# Reading a nanobody interface with HisA1, mutant by mutant

The starting design is a 119-residue nanobody that sits against loops and neighboring helices of HisA1, an isomerase from Ruegeria sp. All structures and binding outcomes here are computed, and none has been measured.

Target sequence: MMIYPTMELLDGRCVTLDKGNLDAPMIWHVDPVETAKGFAEAGAEWMHLTDFNALQGDSSNQDLVEELIRTAGLPIQLGGGIRSREQAEFWIEKGVGRVVIGTMAAYDPAAVAELAKYYPDQVVLAVDVWQGQVMTEGWRKSGAWTPEAFVKAFGNAPFAGILVTDIDSDMSDLDAQLGLISGLAEQAHSPVIASGVVRSKDDISRLKYLPNISGALVGRALFNKTITLEEAMETAQPNPEPVAEFL

Starting nanobody: EVQLVESGGGLVQPGGSLTLSCAASGFTVSSNYLAWYRQAPGKKRELVAGITKGGHTIDRDSVRGRFTISRDNAKNSVYLQMNSLRAEDTAVYYCVTYTEEGWVLFDYWGQGTLVTVSS

Backbone model:
């Protein structure tokens, strides 16, 4: 299972949001560029990057995101404010590894399915869920989609991944989160990436045994030092062989 | 003991230039994120420009190409060079940093300096 060390930017700072609340971010005292280079040095194969300013139509982070793409030393999966083919192509031309698209996919599924076909392995579908509904516009608007209907609307479109986030989940209700993610992974025709479910390495251990979960984002737990990136990646390694010692 | 003291505000005509200064004490500017925020009458505070710990800059679209944030580590100070000023740039400008005390991150704001752009 792939670990995606995750960085979220607001006003040039690494942040964590509680249930998407932009008004009271938890701010981490780290440098974004040094942090991303640290992900590469630890041996991560990918990182995930969300630009919360761009989600609000604010391009304040654009030069910093371009610097991260150029210098982090690993491929970046970028989300935030990608609302058209032209915007997706802008970032692909800048050298981003993948674009993450949510709101555009909810409003024009056919256009996003076409984009995924034209850019194989470069488009990630974002499925942001709150109270059984797909959220759009930076988690500010409840859409008309259930998660299951939304994923089904794309058929066999060749996404690089389907990124599932349960925004409203109580962190103590992991079984409900895993039920949602596992259910979507069962019907999906693309690899599913879990978001918002890793608090410790025990959560990684539980995820890697779920069928069709190809990866997990790890953000808050890295910044609050609950788990190291090396520990996360080690825990995510496939078990080479189960050994029954007692039966 | 963290202090931020802004200076350099004043009245300027449209198209003019100003340099804002922020003198820092109680921490080292080279080791911290610093930013300029502004608040116009009846509006919420908004980012103008920031400089990361590693020296990378960010800026608001409406000021890109006109305003430049910089720091001088020897003087422990941060500057905002403002060129081609417009009436909509009229605001109180605040210098802001974030420092860590244990595991808690604290915002520190200066008292603000008024910039008025008027003909």
């Amino acid at each position: 299972m792939m670990i995606y060390p995750t960085m979220e930017l607001l006003d040039g700072r690494c942040v964590t949001l509680d249930k998407g609340n932009l008004d009271a971010p938890m701010i981490w005292h780290v440098d974004p560029v040094e942090t991303a280079k640290g992900f590469a040095e630890a041996g991560a194969e990918w990182m995930h990057l969300t630009d919360f300013n761009a989600l609000q139509g604010d391009s304040s982070n654009q030069d910093l995101v371009e610097e991260l793409i150029r210098t982090a030393g690993l491929p970046i999966q970028l989300g935030g404010g990608i609302r058209s083919r032209e915007q997706a192509e802008f970032w692909i031309e800048k050298g981003v590894g993948r674009v993450v698209i949510g709101t555009m996919a909810a409003y024009d599924p056919a256009a996003v399915a076409e984009l995924a076909k034209y850019y194989p392995d470069q488009v990630v579908l974002a499925v942001d869920v709150w109270q059984g509904q797909v959220m759009t516009e930076g988690w500010r608007k409840s859409g008309a989609w259930t998660p299951e209907a939304f994923v089904k609307a794309f058929g066999n479109a060749p996404f690089a991944g389907i990124l599932v986030t349960d925004i409203d989940s109580d962190m103590s209700d992991l079984d409900a989160q895993l039920g949602l993610i596992s259910g979507l992974a069962e019907q999906a025709h693309s690899p599913v990436i879990a978001s918002g479910v890793v608090r410790s390495k025990d959560d990684i251990s539980r995820l890697k045994y779920l069928p069709n979960i190809s990866g997990a984002l790890v953000g808050r737990a890295l910044f609050n030092k609950t788990i190291t990136l090396e520990e996360a990646m080690e825990t995510a390694q496939p078990n080479p062989e189960p050994v029954a010692e007692f039966l | 003991e963290v202090q931020l003291v802004e200076s350099g505000g004043g009245l300027v005509q449209p198209g003019g230039s100003l340099t804002l200064s922020c003198a820092a004490s109680g921490f080292t500017v080279s080791s911290n994120y610093l930013a300029w925020y502004r608040q116009a009458p009846g509006k919420k505070r908004e980012l103008v420009a920031g400089i990361t710990k590693g020296g990378h800059t960010i800026d608001r679209d409406s000021v890109r190409g006109r305003f430049t944030i910089s720091r001088d580590n020897a003087k422990n100070s941060v500057y905002l060079q403002m060129n081609s000023l417009r009436a909509e740039d009229t605001a109180v400008y605040y210098c802001v940093t974030y420092t860590e005390e244990g595991w808690v991150l604290f915002d520190y704001w200066g008292q603000g300096t008024l910039v008025t752009v008027s003909s």

Numbering runs sequentially along each chain, not by an antibody scheme. The binder's CDR2 lies across target D31, P32, V33 and L64, while CDR3 covers target R13 and the loop from I27 to H29. Binder Y33, Y37 and L47 gather around target D11.

## G54N

What happens when asparagine replaces this CDR2 glycine?

Result: predicted binding is much weaker. The backbone of G54 hydrogen-bonds to target D31, but the mutant cannot be placed reliably, so its contacts offer no explanation.

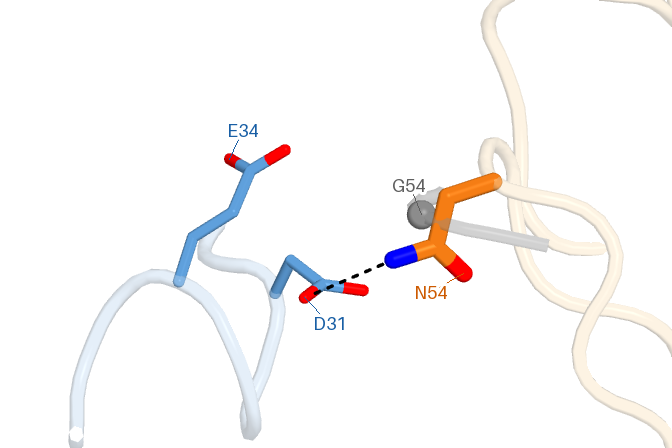
G54N near target D31 and E34, with the old residue gray, the new one orange and the target's residues blue. Only one of the repeated predictions is pictured each time, with dashes for its possible hydrogen bonds; the text goes by what most predictions agree on, which may be fewer bonds.

## N32Q

Does a longer amide suit this CDR1 position?

Result: the modelled interface deteriorates. Both residues only graze target H29. Elsewhere, binder Y98 loses its packing on target I27 while binder Y33 and Y37 gain contacts, leaving the cause unclear.

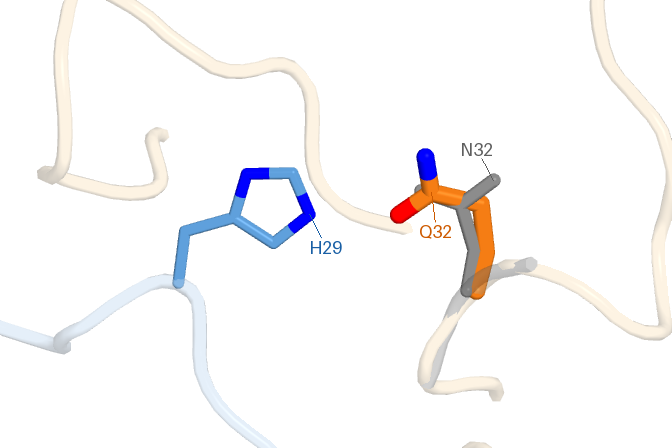
N32Q beside target H29.

## I58A

How does trimming this CDR2 isoleucine to alanine play out?

Result: predicted binding weakens sharply. I58 rests against target D11, G12 and L64, whereas the mutant has no dependable placement. A lone methyl group may be too small to cover this patch.

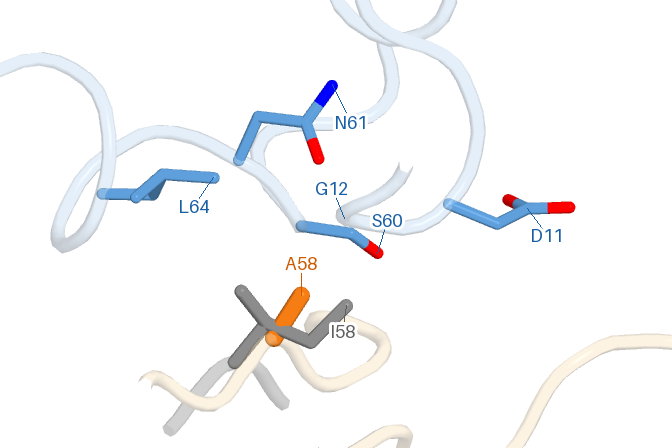
I58A with target D11, G12, S60 and L64.

## H56N

Can asparagine stand in for histidine in CDR2?

Result: the modelled interface deteriorates badly. H56 lies against target V33 and E67, both in helices. The mutant's position is uncertain, but the ring plausibly supplies a packing surface that a small amide lacks.

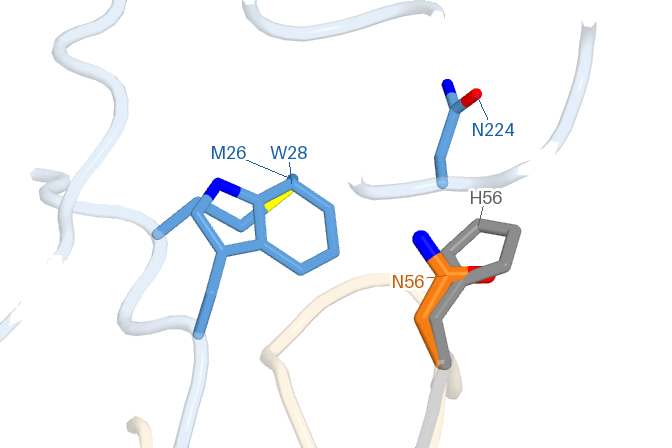
H56N, with the old binder laid onto the new pose and target M26, W28 and N224 drawn.

## T52H

What does histidine do in place of this CDR2 threonine?

Result: predicted binding is far weaker. T52 hydrogen-bonds to target D31 and nestles against target P32, while the mutant finds no convincing fit. The ring may be too bulky for a site suited to a compact hydroxyl.

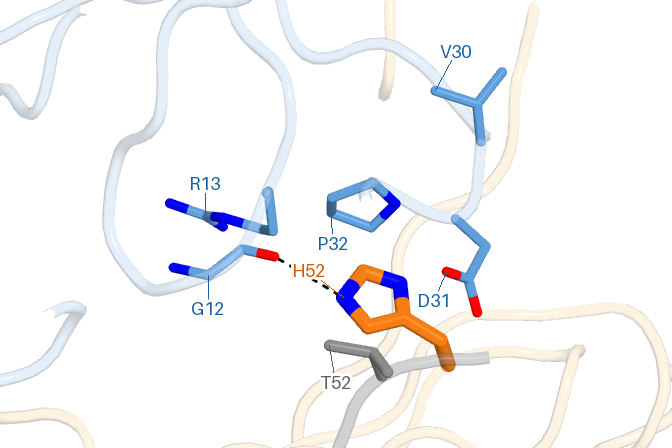
T52H among target G12, R13, V30, D31 and P32.

## I58V

How does valine, one carbon smaller than isoleucine, fare here?

Result: predicted binding is stronger, and this mutant replaces the start as the running best. V58 keeps target G12 and L64 and trades target D11 for S60. Next door, binder D59 gains a backbone-to-backbone hydrogen bond with target S60. Valine may let the backbones approach while retaining nonpolar bulk that alanine lacks.

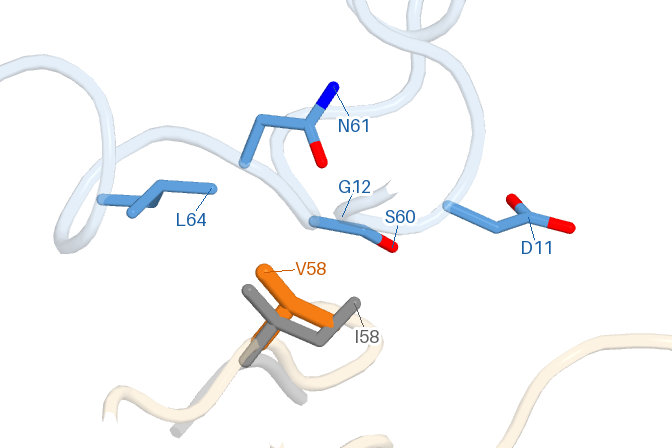
I58V with target D11, G12, S60 and L64.

## L105T

What follows when this CDR3 leucine becomes a polar threonine?

Result: the modelled interface improves, and L105T joins I58V in the running best. Leucine leans on target I27 and H29. Threonine gives up the H29 contact but stays against I27 and hydrogen-bonds to its backbone. A hydroxyl probably suits the available backbone of this loop better than hydrocarbon alone.

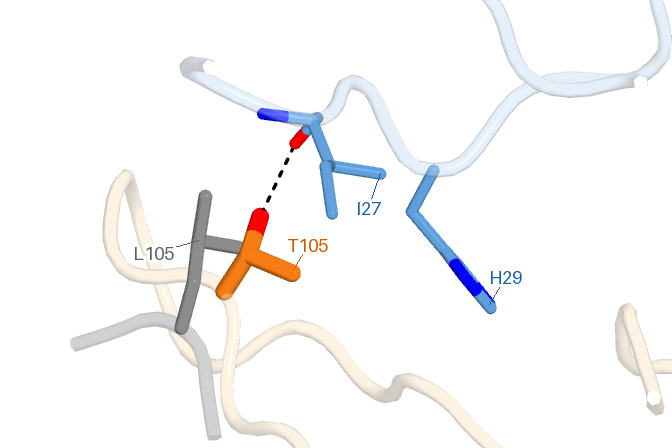
L105T beside target I27 and H29.

## S31L

Is leucine a match for this CDR1 serine's site?

Result: predicted binding becomes much weaker. S31 skims target H29, and leucine holds no lasting target contact. Contacts shift elsewhere, with binder Y33, T52 and K53 losing their packing on target G12, P32 and D31, respectively. The cost may therefore be indirect.

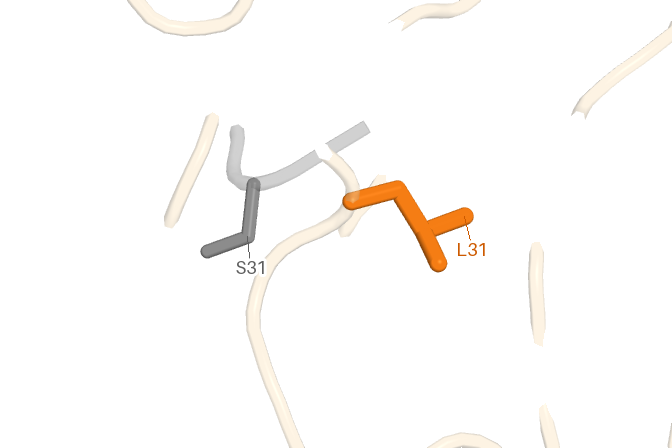
S31L, with no target residue close enough to be drawn.

## G54R

What if arginine takes the glycine's place near the target's acidic residues?

Result: the modelled interface deteriorates. R54 keeps the backbone hydrogen bond to target D31 and adds a salt bridge to target E34. However, binder T52 comes off target P32, and binder Y33 off target G12. Making room for a side chain may cost more than the charge pair returns.

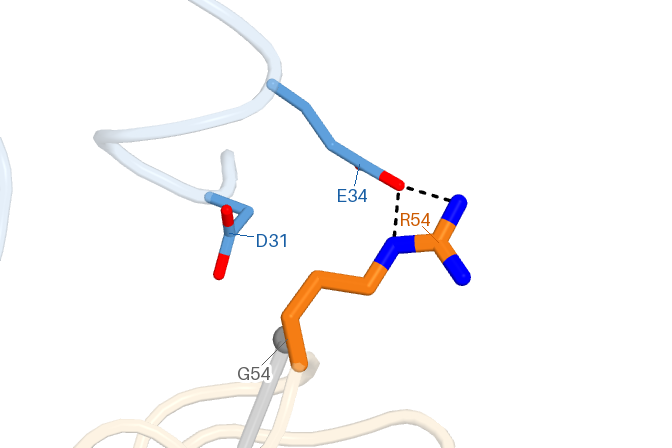
G54R with target D31 and E34.

## G54N+T57F

How does G54N behave alongside a phenylalanine in CDR2?

Result: predicted binding is far weaker than for the running best. N54 retains the backbone bond to target D31 and hydrogen-bonds to target E34, but binder T52 again loses target P32. Binder residue 57 hardly reaches target D63 and L64 in either form. The mutations cannot be separated here, although G54N alone also fares poorly in the starting design.

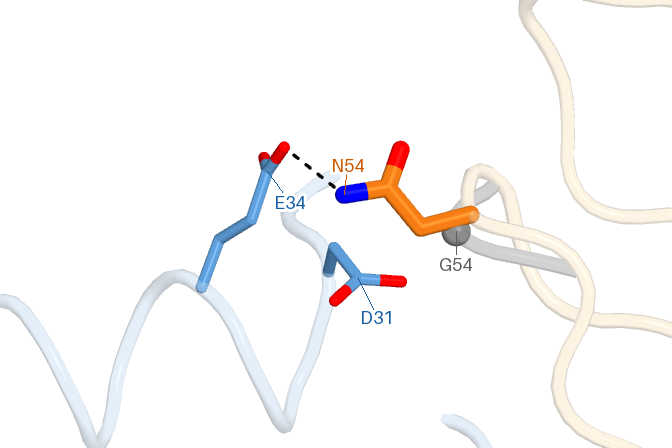
G54N beside target D31 and E34.

## K53Q+D59N+E100Q

What comes of swapping three charged residues for neutral amides?

Result: predicted binding strengthens, and all three mutations enter the running best. Q53 keeps lysine's contacts with target V30 and D31 and adds a hydrogen bond to the V30 backbone. N59 preserves the backbone bond with target S60 while removing a negative charge near target D63, which now forms a salt bridge with binder R64.

In CDR3, where E100 rests on target H29, Q100 hydrogen-bonds to that residue's backbone and lies against target M26 and W28. Each change could plausibly help, but none is tested alone.

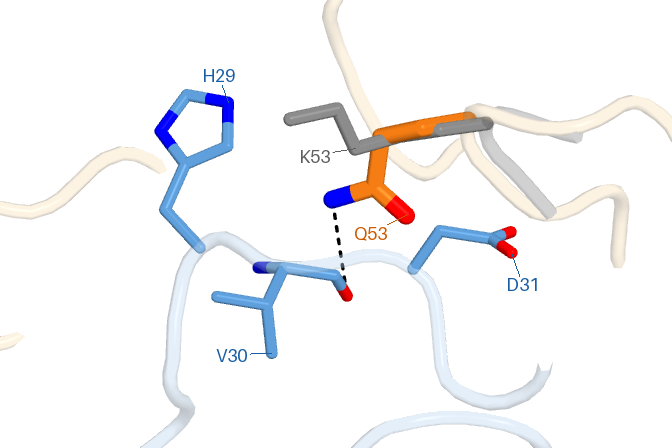
K53Q with target H29, V30 and D31.

## V58T

Does it matter if a hydroxyl replaces one of valine's methyl groups?

Result: predicted binding is weaker. T58 still meets target S60 and L64 but loses valine's contact with target G12. Since the side chains are similar in shape, the patch seems to prefer a nonpolar one.

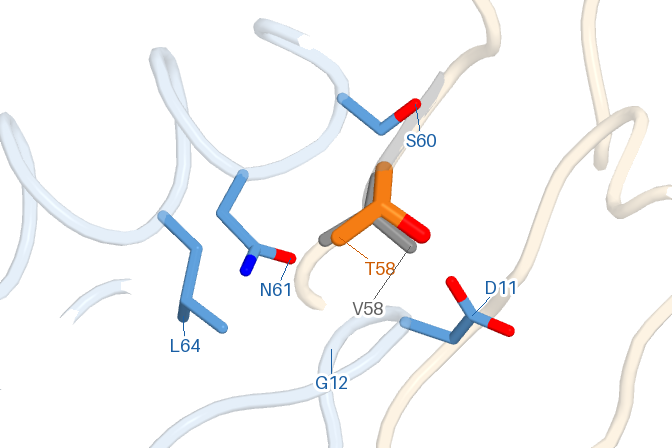
V58T with target D11, G12, S60 and L64.

## V104F

What does an aromatic ring do at this CDR3 position?

Result: predicted binding is essentially unchanged, so the running best keeps valine. Either residue merely brushes target M26, suggesting that this side chain matters little to the interface.

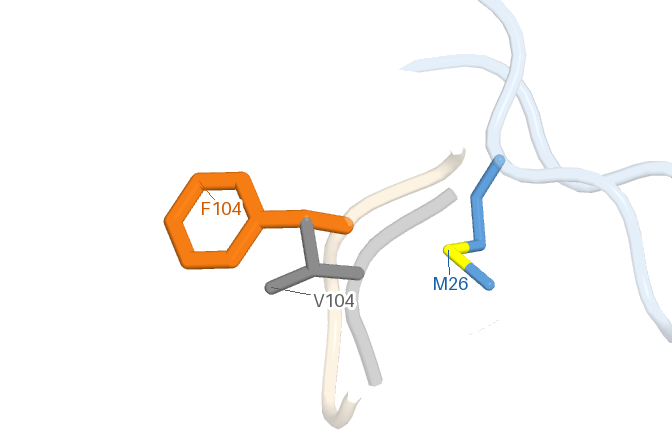
V104F near target M26.

## Y98I

How does isoleucine compare with tyrosine in CDR3?

Result: the modelled interface deteriorates. I98 still touches target R13 and I27 and gains packing and a backbone hydrogen bond with target H29. Tyrosine's hydrogen bond to target R13 disappears, however, and binder Q100 and W103 also lose contacts. Those losses probably outweigh the gains.

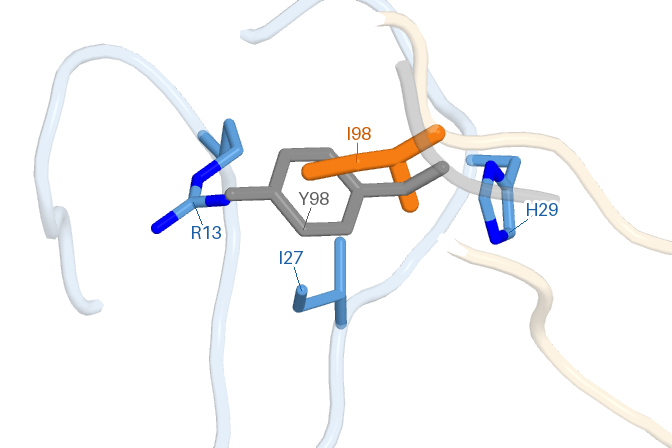
Y98I with target R13, I27 and H29.

## What this target wants from a binder

The best design overall carries K53Q+I58V+D59N+E100Q+L105T. Its interface is modelled with confidence, and its predicted binding is much stronger than the start's.

Final nanobody: EVQLVESGGGLVQPGGSLTLSCAASGFTVSSNYLAWYRQAPGKKRELVAGITQGGHTVNRDSVRGRFTISRDNAKNSVYLQMNSLRAEDTAVYYCVTYTQEGWVTFDYWGQGTLVTVSS

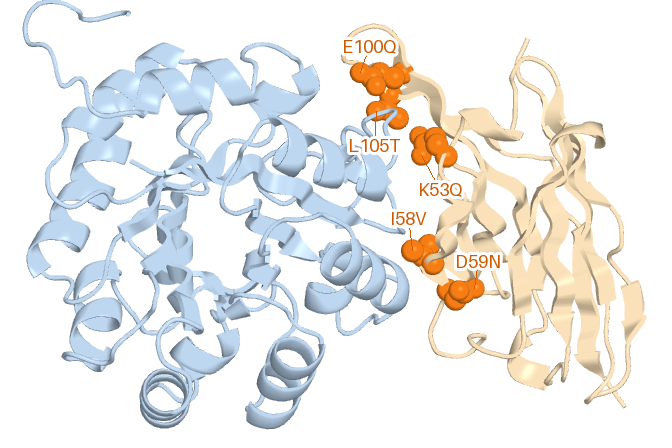
The whole final complex, with the target pale blue, the binder pale orange and side chains that differ from the start as orange spheres.

In the binder's CDR2, the predictions favor compact T52 and G54 against target D31, a histidine ring at 56 against the target helices, and a medium-small nonpolar valine at 58. In CDR3, they favor tyrosine at 98 to bond with target R13 and threonine at 105 to reach the backbone of target I27. Neutral amides at binder 53, 59 and 100 are favored as a set, while binder Y33, Y37 and L47, never varied, still surround target D11.

The predictions argue against enlarging binder 31, 52 or 54, lengthening N32 to glutamine, shrinking H56, or making 58 tiny or polar. They also suggest judging a new salt bridge or hydrogen bond together with the packing that is lost around it.